# A nanobody against a Rhodobacterales DUF4164 protein

The starting design is a 118-residue nanobody that sits against the helices of its target, a DUF4164 domain-containing protein from Rhodobacterales. However plausible, the structures and binding effects described here are all computed, not measured.

Target sequence: MSGQSRSIEAILKDRLEVTLQIAEANTTQLRLNQKASGMMVLDLKDERDGVADSAHEDEQARNDAARDANLNKITDLEKKLSALDEELETVITKER

Starting nanobody: ELQLVESGGGLVQAGGSLTVSCAASGFILGNFFMHWSRQAPGKERELVATITPRGYIYYADTVKGRFTISRDNAKNTLYLQMNSLKPEDTAMYYCAREERGPYHSLYWGQGTQVTVSG

Structure prediction before any mutation:
């Protein structure tokens, strides 16, 4: 019963939303990656000074979790985009 | 080599019309999903119009009925005709080409400023 297809306009609307979401998520990944690089410098300083700083370790763990979650989000959005492109091609083929 | 150059922006009165252009070089514009986006100061970027390689078109609800995307493949140029302009349409307007590859992304031009005064 899933033989009924959506309009090209509806597919393109969803596609535009996903495209924007991917662009935003890629920007977020860059920010989190830059933050991780900065914390690596602070860890090297703490180790050299003989200081154990659990606040740095906690923030690194939170940032690593955020980086992994955002990467999973990008992966899911890219799958959604591919599915929308397949749906679009299917609808275009049927209308011909 | 790859370039997107927007032009045609300017100051226009509310209710007026303006067409912005995007000249592409280094690739065949008609082979790609192409978009117009805009960004006003203090606001998030908004994708406002899309044209597919096959010529299918979508408009965001905020501009539907007022804006028309088109392309001239012979001139390798993308257009956005904007009618019934409102102060809320004031923004930097960018054209974008979708990048193919392992990461889906957008390649942006430098933008052209459109200012709508009431």
């Amino acid at each position: 019963m899933s033989g009924q297809s959506r309009s090209i306009e509806a597919i393109l609307k969803d596609r535009l939303e996903v495209t924007l979401q991917i662009a935003e998520a890629n920007t977020t990944q860059l920010r989190l990656n830059q933050k991780a690089s900065g914390m690596m410098v602070l860890d090297l300083k703490d180790e050299r000074d003989g200081v154990a700083d659990s606040a740095h370790e906690d923030e690194q763990a939170r940032n690593d979790a955020a980086r992994d979650a955002n990467l999973n989000k990008i992966t899911d959005l890219e799958k959604k985009l591919s599915a929308l492109d397949e749906e679009l091609e299917t609808v275009i083929t049927k209308e011909r | 080599e790859l370039q997107l150059v927007e032009s045609g922006g300017g100051l226009v009165q509310a209710g007026g019309s303006l067409t912005v252009s995007c000249a592409a070089s280094g690739f065949i514009l008609g082979n790609f999903f192409m978009h117009w986006s805009r960004q006003a100061p203090g606001k998030e970027r908004e994708l406002v119009a899309t044209i597919t390689p096959r010529g299918y078109i979508y408009y965001a609800d905020t501009v539907k009925g007022r804006f028309t995307i088109s392309r001239d493949n012979a001139k390798n140029t993308l257009y956005l005709q904007m009618n019934s302009l409102k102060p809320e349409d004031t923004a930097m307007y960018y054209c974008a080409r979708e990048e193919r590859g392992p990461y889906h992304s957008l390649y942006w031009g430098q933008g052209t400023q459109v200012t709508v005064s009431g």

Numbering runs sequentially along each chain, not by an antibody scheme. The nanobody's CDR2 loop covers target Ile8, Leu12, Leu16 and Ile92, while CDR1 meets Arg15 and Leu88. CDR3 reaches target Arg15, Thr19, Glu78 and Leu81, and the framework touches Glu9, Leu16 and Leu20.

## Target Arg15 and the surrounding loops

Q: What does Glu98→Ser do to the predicted strength of the complex?

A: It weakens it. Glu98 in CDR3 forms a salt bridge with target Arg15. Serine is short and uncharged, and the design has no reliable placement on the target, probably for want of that pairing.

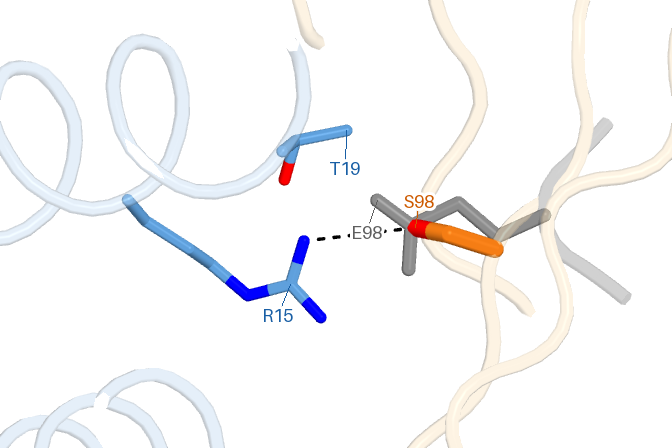
Glu98→Ser, with the old side chain in gray, the new one in orange, and target Arg15 and Thr19 in blue. In every panel, a dashed line is a polar contact in that particular model; the text follows the consensus of the predictions, so the two can differ.

Q: Is complex formation favoured or disfavoured by Tyr56→Met/His104→Asp?

A: Disfavoured, by prediction. Binder Tyr56 rests on target Ile8 and Ile92, while binder His104 touches Leu81 and makes a backbone hydrogen bond to Glu78. The new design's position is uncertain. Aspartate may repel Glu78, but either swap could be responsible.

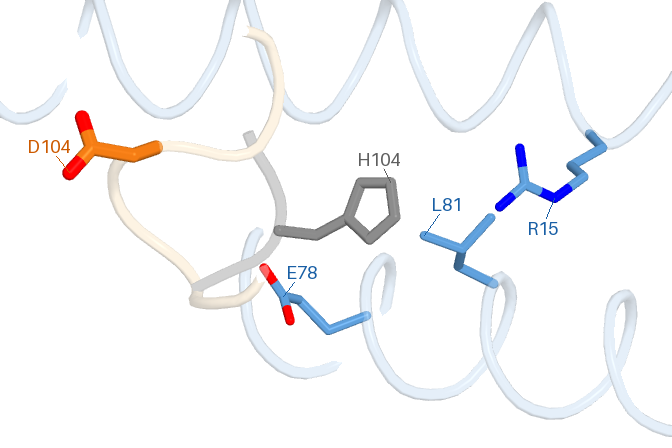
His104→Asp, laid onto the earlier design's pose, with target Arg15, Glu78 and Leu81.

Q: Is Phe33→Ala predicted to strengthen or weaken binding?

A: To weaken it. The CDR1 ring lies against target Arg15 and Leu88. With alanine no convincing arrangement emerges, suggesting that a methyl group cannot fill the space.

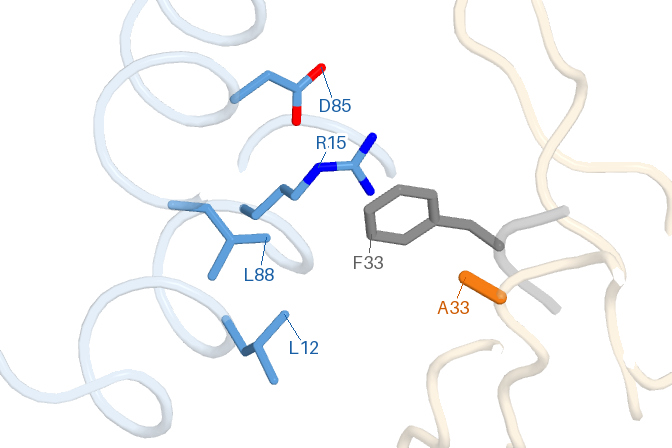
Phe33→Ala beside target Leu12, Arg15, Asp85 and Leu88.

## CDR2 and CDR3 along the helices

Q: Is Ser105→Asn best labelled beneficial, detrimental or neutral?

A: Beneficial, as modelled. The CDR3 serine has no consistent partner, whereas asparagine touches target Asn26 and hydrogen-bonds to it, plausibly because its amide reaches farther. Binder His104 also gains packing and a hydrogen bond with target Glu78. This becomes the best design so far.

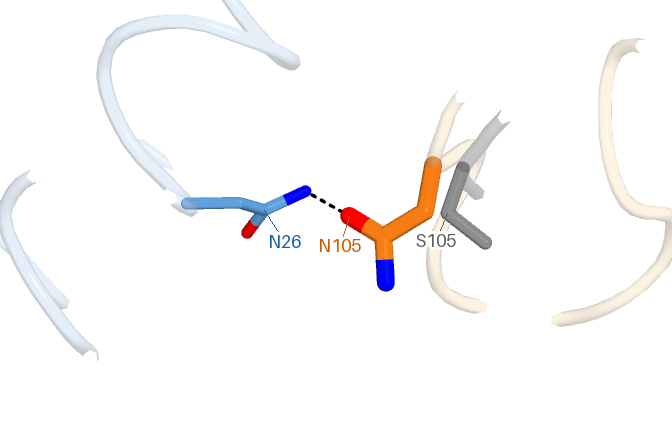
Ser105→Asn beside target Asn26.

Q: True or false: against the best design so far, Tyr58→Trp/Tyr103→Gly changes binding very little.

A: False; predicted binding deteriorates. Binder Tyr58 lies across target Glu9, Leu12, Lys13 and Leu16, and binder Tyr103 meets Ile74. The new design cannot be placed reliably. Tryptophan may crowd the helix, and glycine removes a ring and may loosen CDR3, but their effects cannot be separated.

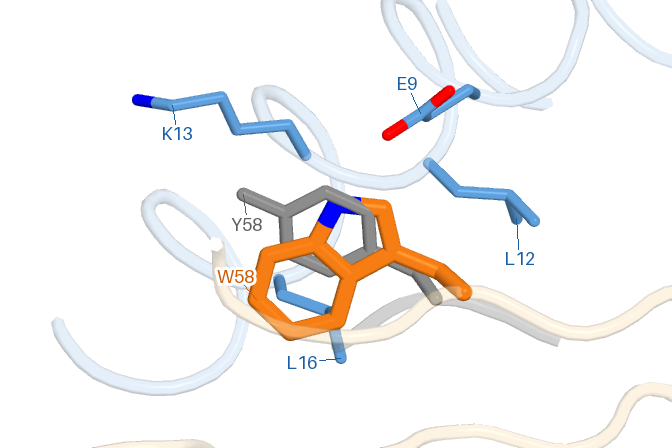
Tyr58→Trp with target Glu9, Leu12, Lys13 and Leu16.

Q: How does Tyr58→Val/Asn105→His affect the strength of the complex?

A: It strengthens the modelled complex, and both swaps carry forward. Valine gives up target Glu9 but keeps Leu12, Lys13 and Leu16, while histidine loses the hold on Asn26. Framework Asp61 gains a salt bridge with target Lys13. A smaller residue at 58 may make room for that pairing, though neither swap is tested alone.

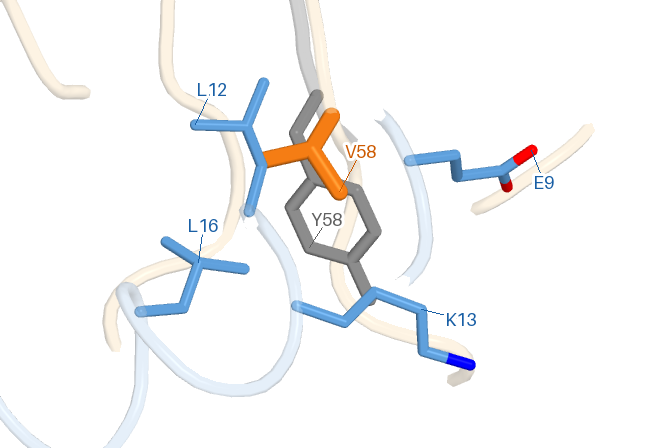
Tyr58→Val with target Glu9, Leu12, Lys13 and Leu16.

Q: Does Ile57→Thr favour or disfavour complex formation?

A: Neither; computed binding is about the same, and the swap is set aside. Both side chains only graze target Leu12, which may explain why this CDR2 position tolerates added polarity.

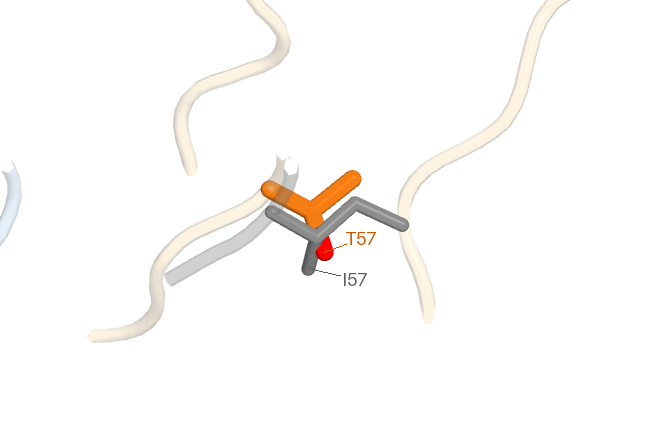
Ile57→Thr, with no target residue near enough to draw.

Q: Is Leu106→Val expected to strengthen or weaken binding?

A: Neither; expected binding holds roughly level, and leucine stays. In the best design so far, this CDR3 leucine touches target Thr19 and Ala23; valine keeps only Ala23. Binder Arg100 gains contact with target Leu81 and a hydrogen bond to Ser82, but nears the similarly charged Arg15, so gains and losses may cancel.

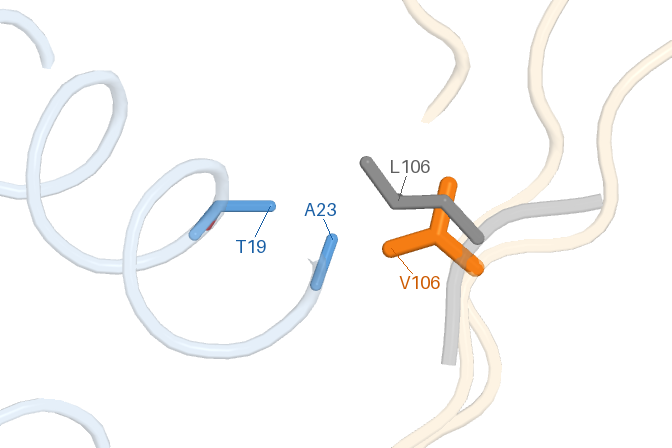
Leu106→Val beside target Thr19 and Ala23.

Q: Which label suits His35→Glu/Tyr56→Val: beneficial, detrimental or neutral?

A: Detrimental, by a large predicted margin. His35 in CDR1 only brushes target Arg15 and Thr19, while Tyr56 in CDR2 spans Ile8 and Ile92. No dependable fit is found after the swaps. Valine may be too short for that span, and glutamate may sit poorly in a sheltered spot; the share of each is unknown.

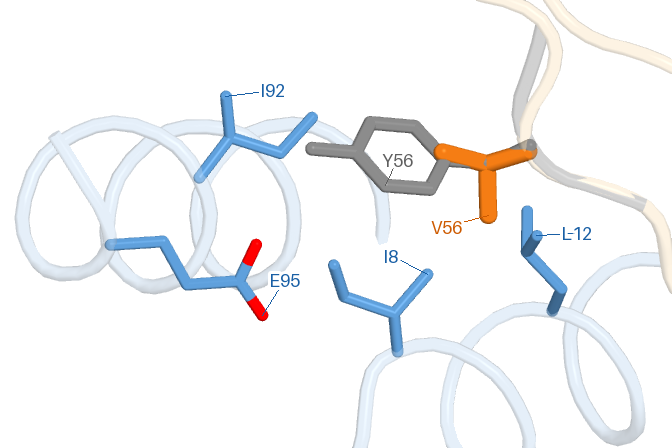
Tyr56→Val, laid onto the earlier design's pose, with target Ile8, Leu12, Ile92 and Glu95.

Q: True or false: Ile57→His/Leu106→Tyr leaves binding much as it is.

A: False; modelled binding declines. Histidine, like isoleucine, skims target Leu12, and tyrosine keeps Thr19 but loses Ala23. Binder Arg100 pairs with target Asp85 while approaching Arg15. Tyrosine's bulk could be a burden, but the contacts do not settle the cause.

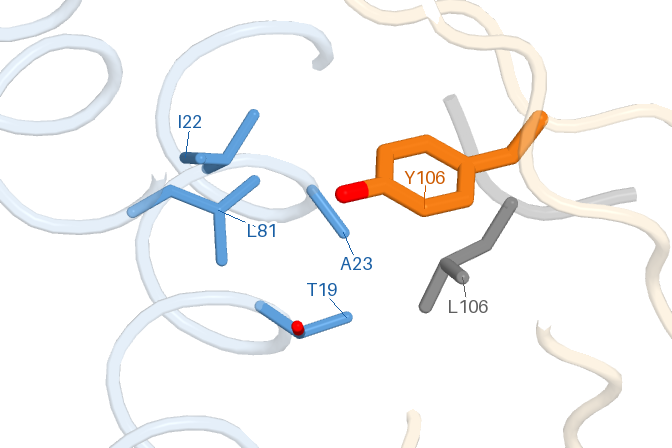
Leu106→Tyr among target Thr19, Ile22, Ala23 and Leu81.

Q: What does Leu106→Gln do to the strength of the complex?

A: Nothing notable in the prediction, so it is not kept. Leucine's packing against target Thr19 and Ala23 dwindles to a light touch on Ala23. Binder His104 loses its backbone bond to target Glu78 and its contact with Leu81. Binder Arg100 perhaps compensates by lying against Glu78 and bonding to its backbone, despite nearing Arg15.

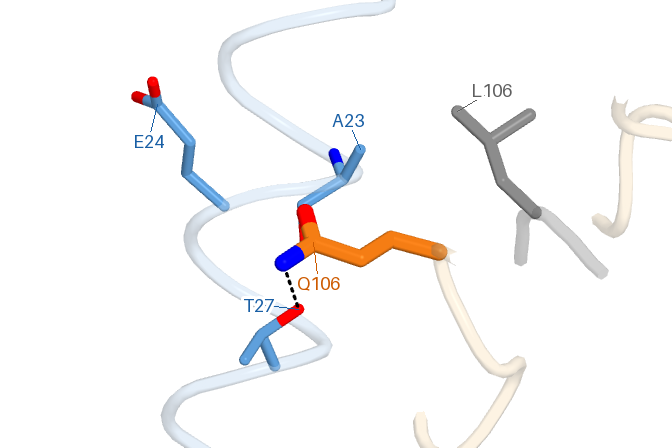
Leu106→Gln, with the old binder laid onto the new pose, beside target Ala23, Glu24 and Thr27.

Q: Is association with the target favoured or disfavoured by Pro102→Val?

A: Neither, as computed, and proline stays. This CDR3 residue scarcely reaches target Glu78 and valine finds no steady partner, so little seems to be at stake. Binder Arg100 gains a salt bridge with target Asp85 but also comes close to Arg15.

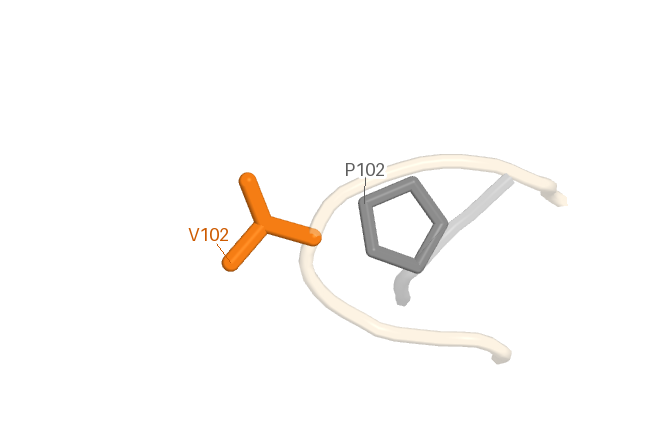
Pro102→Val, with the old binder laid onto the new pose and no target residue near enough to draw.

## The helical face from target Leu12 to Asn26

Q: Is Phe33→Ala/Val58→Trp predicted to tighten or loosen binding?

A: To loosen it greatly. Binder Phe33 leans on target Arg15, and binder Val58 on Leu12, Lys13 and Leu16. With both replaced, the binding geometry is unresolved. Alanine alone already lowers predicted binding in the starting design, and tryptophan may add crowding.

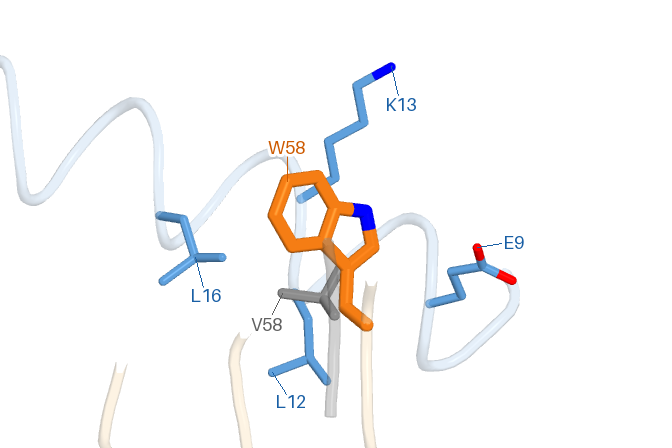
Val58→Trp with target Glu9, Leu12, Lys13 and Leu16.

Q: Beneficial, detrimental or neutral: which describes Leu106→His?

A: Neutral, by prediction, so leucine remains. Histidine keeps target Thr19 and loses Ala23. Binder His104 gives up its backbone bond to target Glu78 and its packing with Leu81, while binder Arg100 forms a salt bridge with Glu78 and nears Arg15. The loop appears able to trade one contact for another.

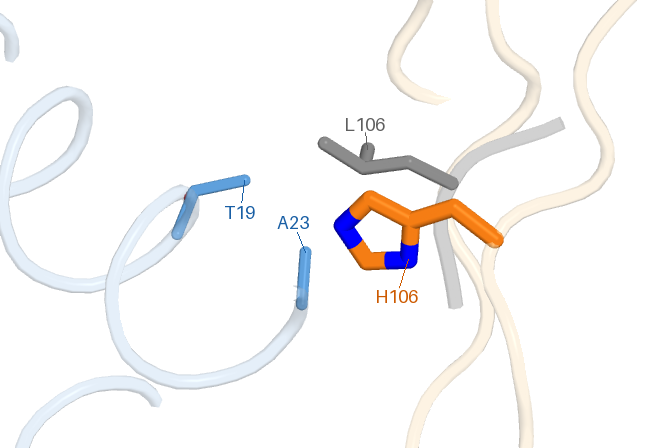
Leu106→His beside target Thr19 and Ala23.

Q: True or false: Glu98→Asp makes little difference to binding.

A: False; computed binding worsens. The salt bridge to target Arg15 survives, and binder Phe33, His35 and Arg100 even gain contact with target Leu88, Thr19 and Leu81, respectively. These contacts do not explain the loss, though the shorter acid may pair under strain.

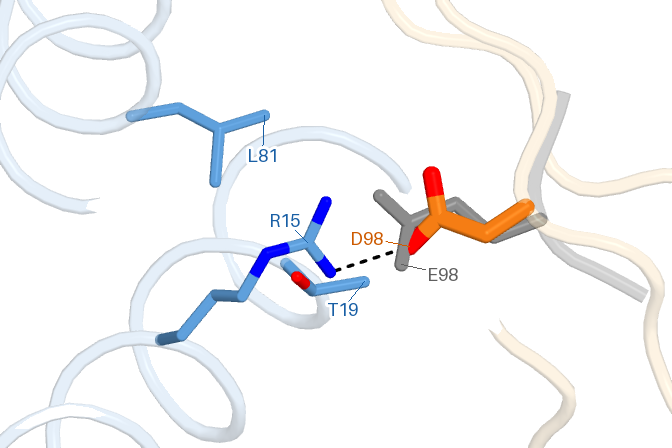
Glu98→Asp with target Arg15, Thr19 and Leu81.

Q: What effect does Ile57→Thr/His104→Phe have on the strength of the complex?

A: It is predicted to strengthen it, and both swaps are kept. Position 57 still only grazes target Leu12. Phenylalanine loses histidine's side-chain hydrogen bond to target Glu78 but retains the backbone bonds to Asn26 and Glu78 and the packing against Glu78 and Leu81. It also reaches Thr19 and Ile22, and binder Arg100 pairs with target Asp85 near Arg15. Since Ile57→Thr alone changes little, the gain probably comes from the larger, nonpolar ring covering this largely hydrophobic patch.

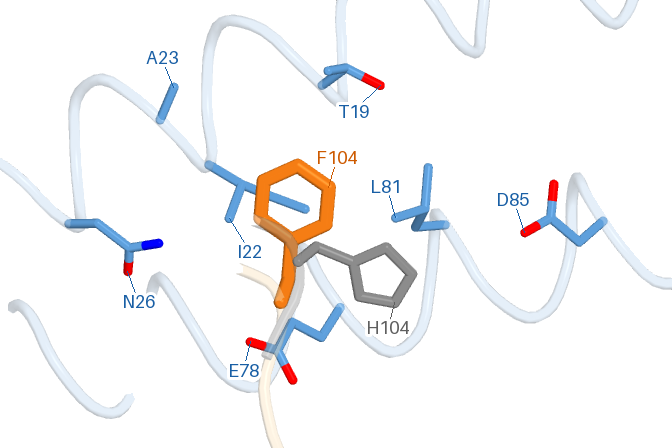
His104→Phe among target Thr19, Ile22, Asn26, Glu78 and Leu81.

## The whole interface

The best design overall carries Ile57→Thr/Tyr58→Val/His104→Phe/Ser105→His. Its predicted binding is far better than the starting design's, and its interface is modelled with moderate confidence.

Final nanobody: ELQLVESGGGLVQAGGSLTVSCAASGFILGNFFMHWSRQAPGKERELVATITPRGYTVYADTVKGRFTISRDNAKNTLYLQMNSLKPEDTAMYYCAREERGPYFHLYWGQGTQVTVSG

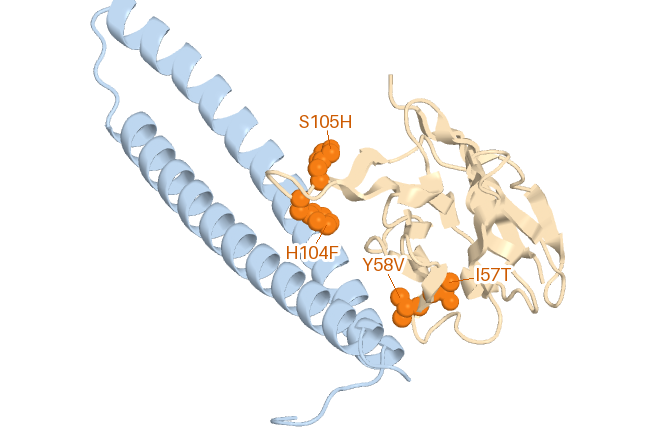
The final complex, with the target pale blue, the binder pale orange and side chains that differ from the start as orange spheres.

The predictions favour a binder that meets target Arg15 with glutamate at 98 and a phenylalanine ring at 33, and sets a nonpolar ring at 104 against target Thr19, Ile22 and Leu81. Paired swaps suggest, less firmly, keeping tyrosine at 56 and a compact hydrophobic residue at 58. Salt bridges from binder Arg54, Asp61, Lys64 and Arg100 to target Glu89, Lys13, Glu9 and Asp85, respectively, complete the modelled site, though none is tested directly.

Binder positions 57, 102 and 106 tolerate the single swaps tried. The predictions argue against shortening or neutralising Glu98 and removing the ring at 33, and more tentatively against replacing Tyr56 or putting tryptophan at 58.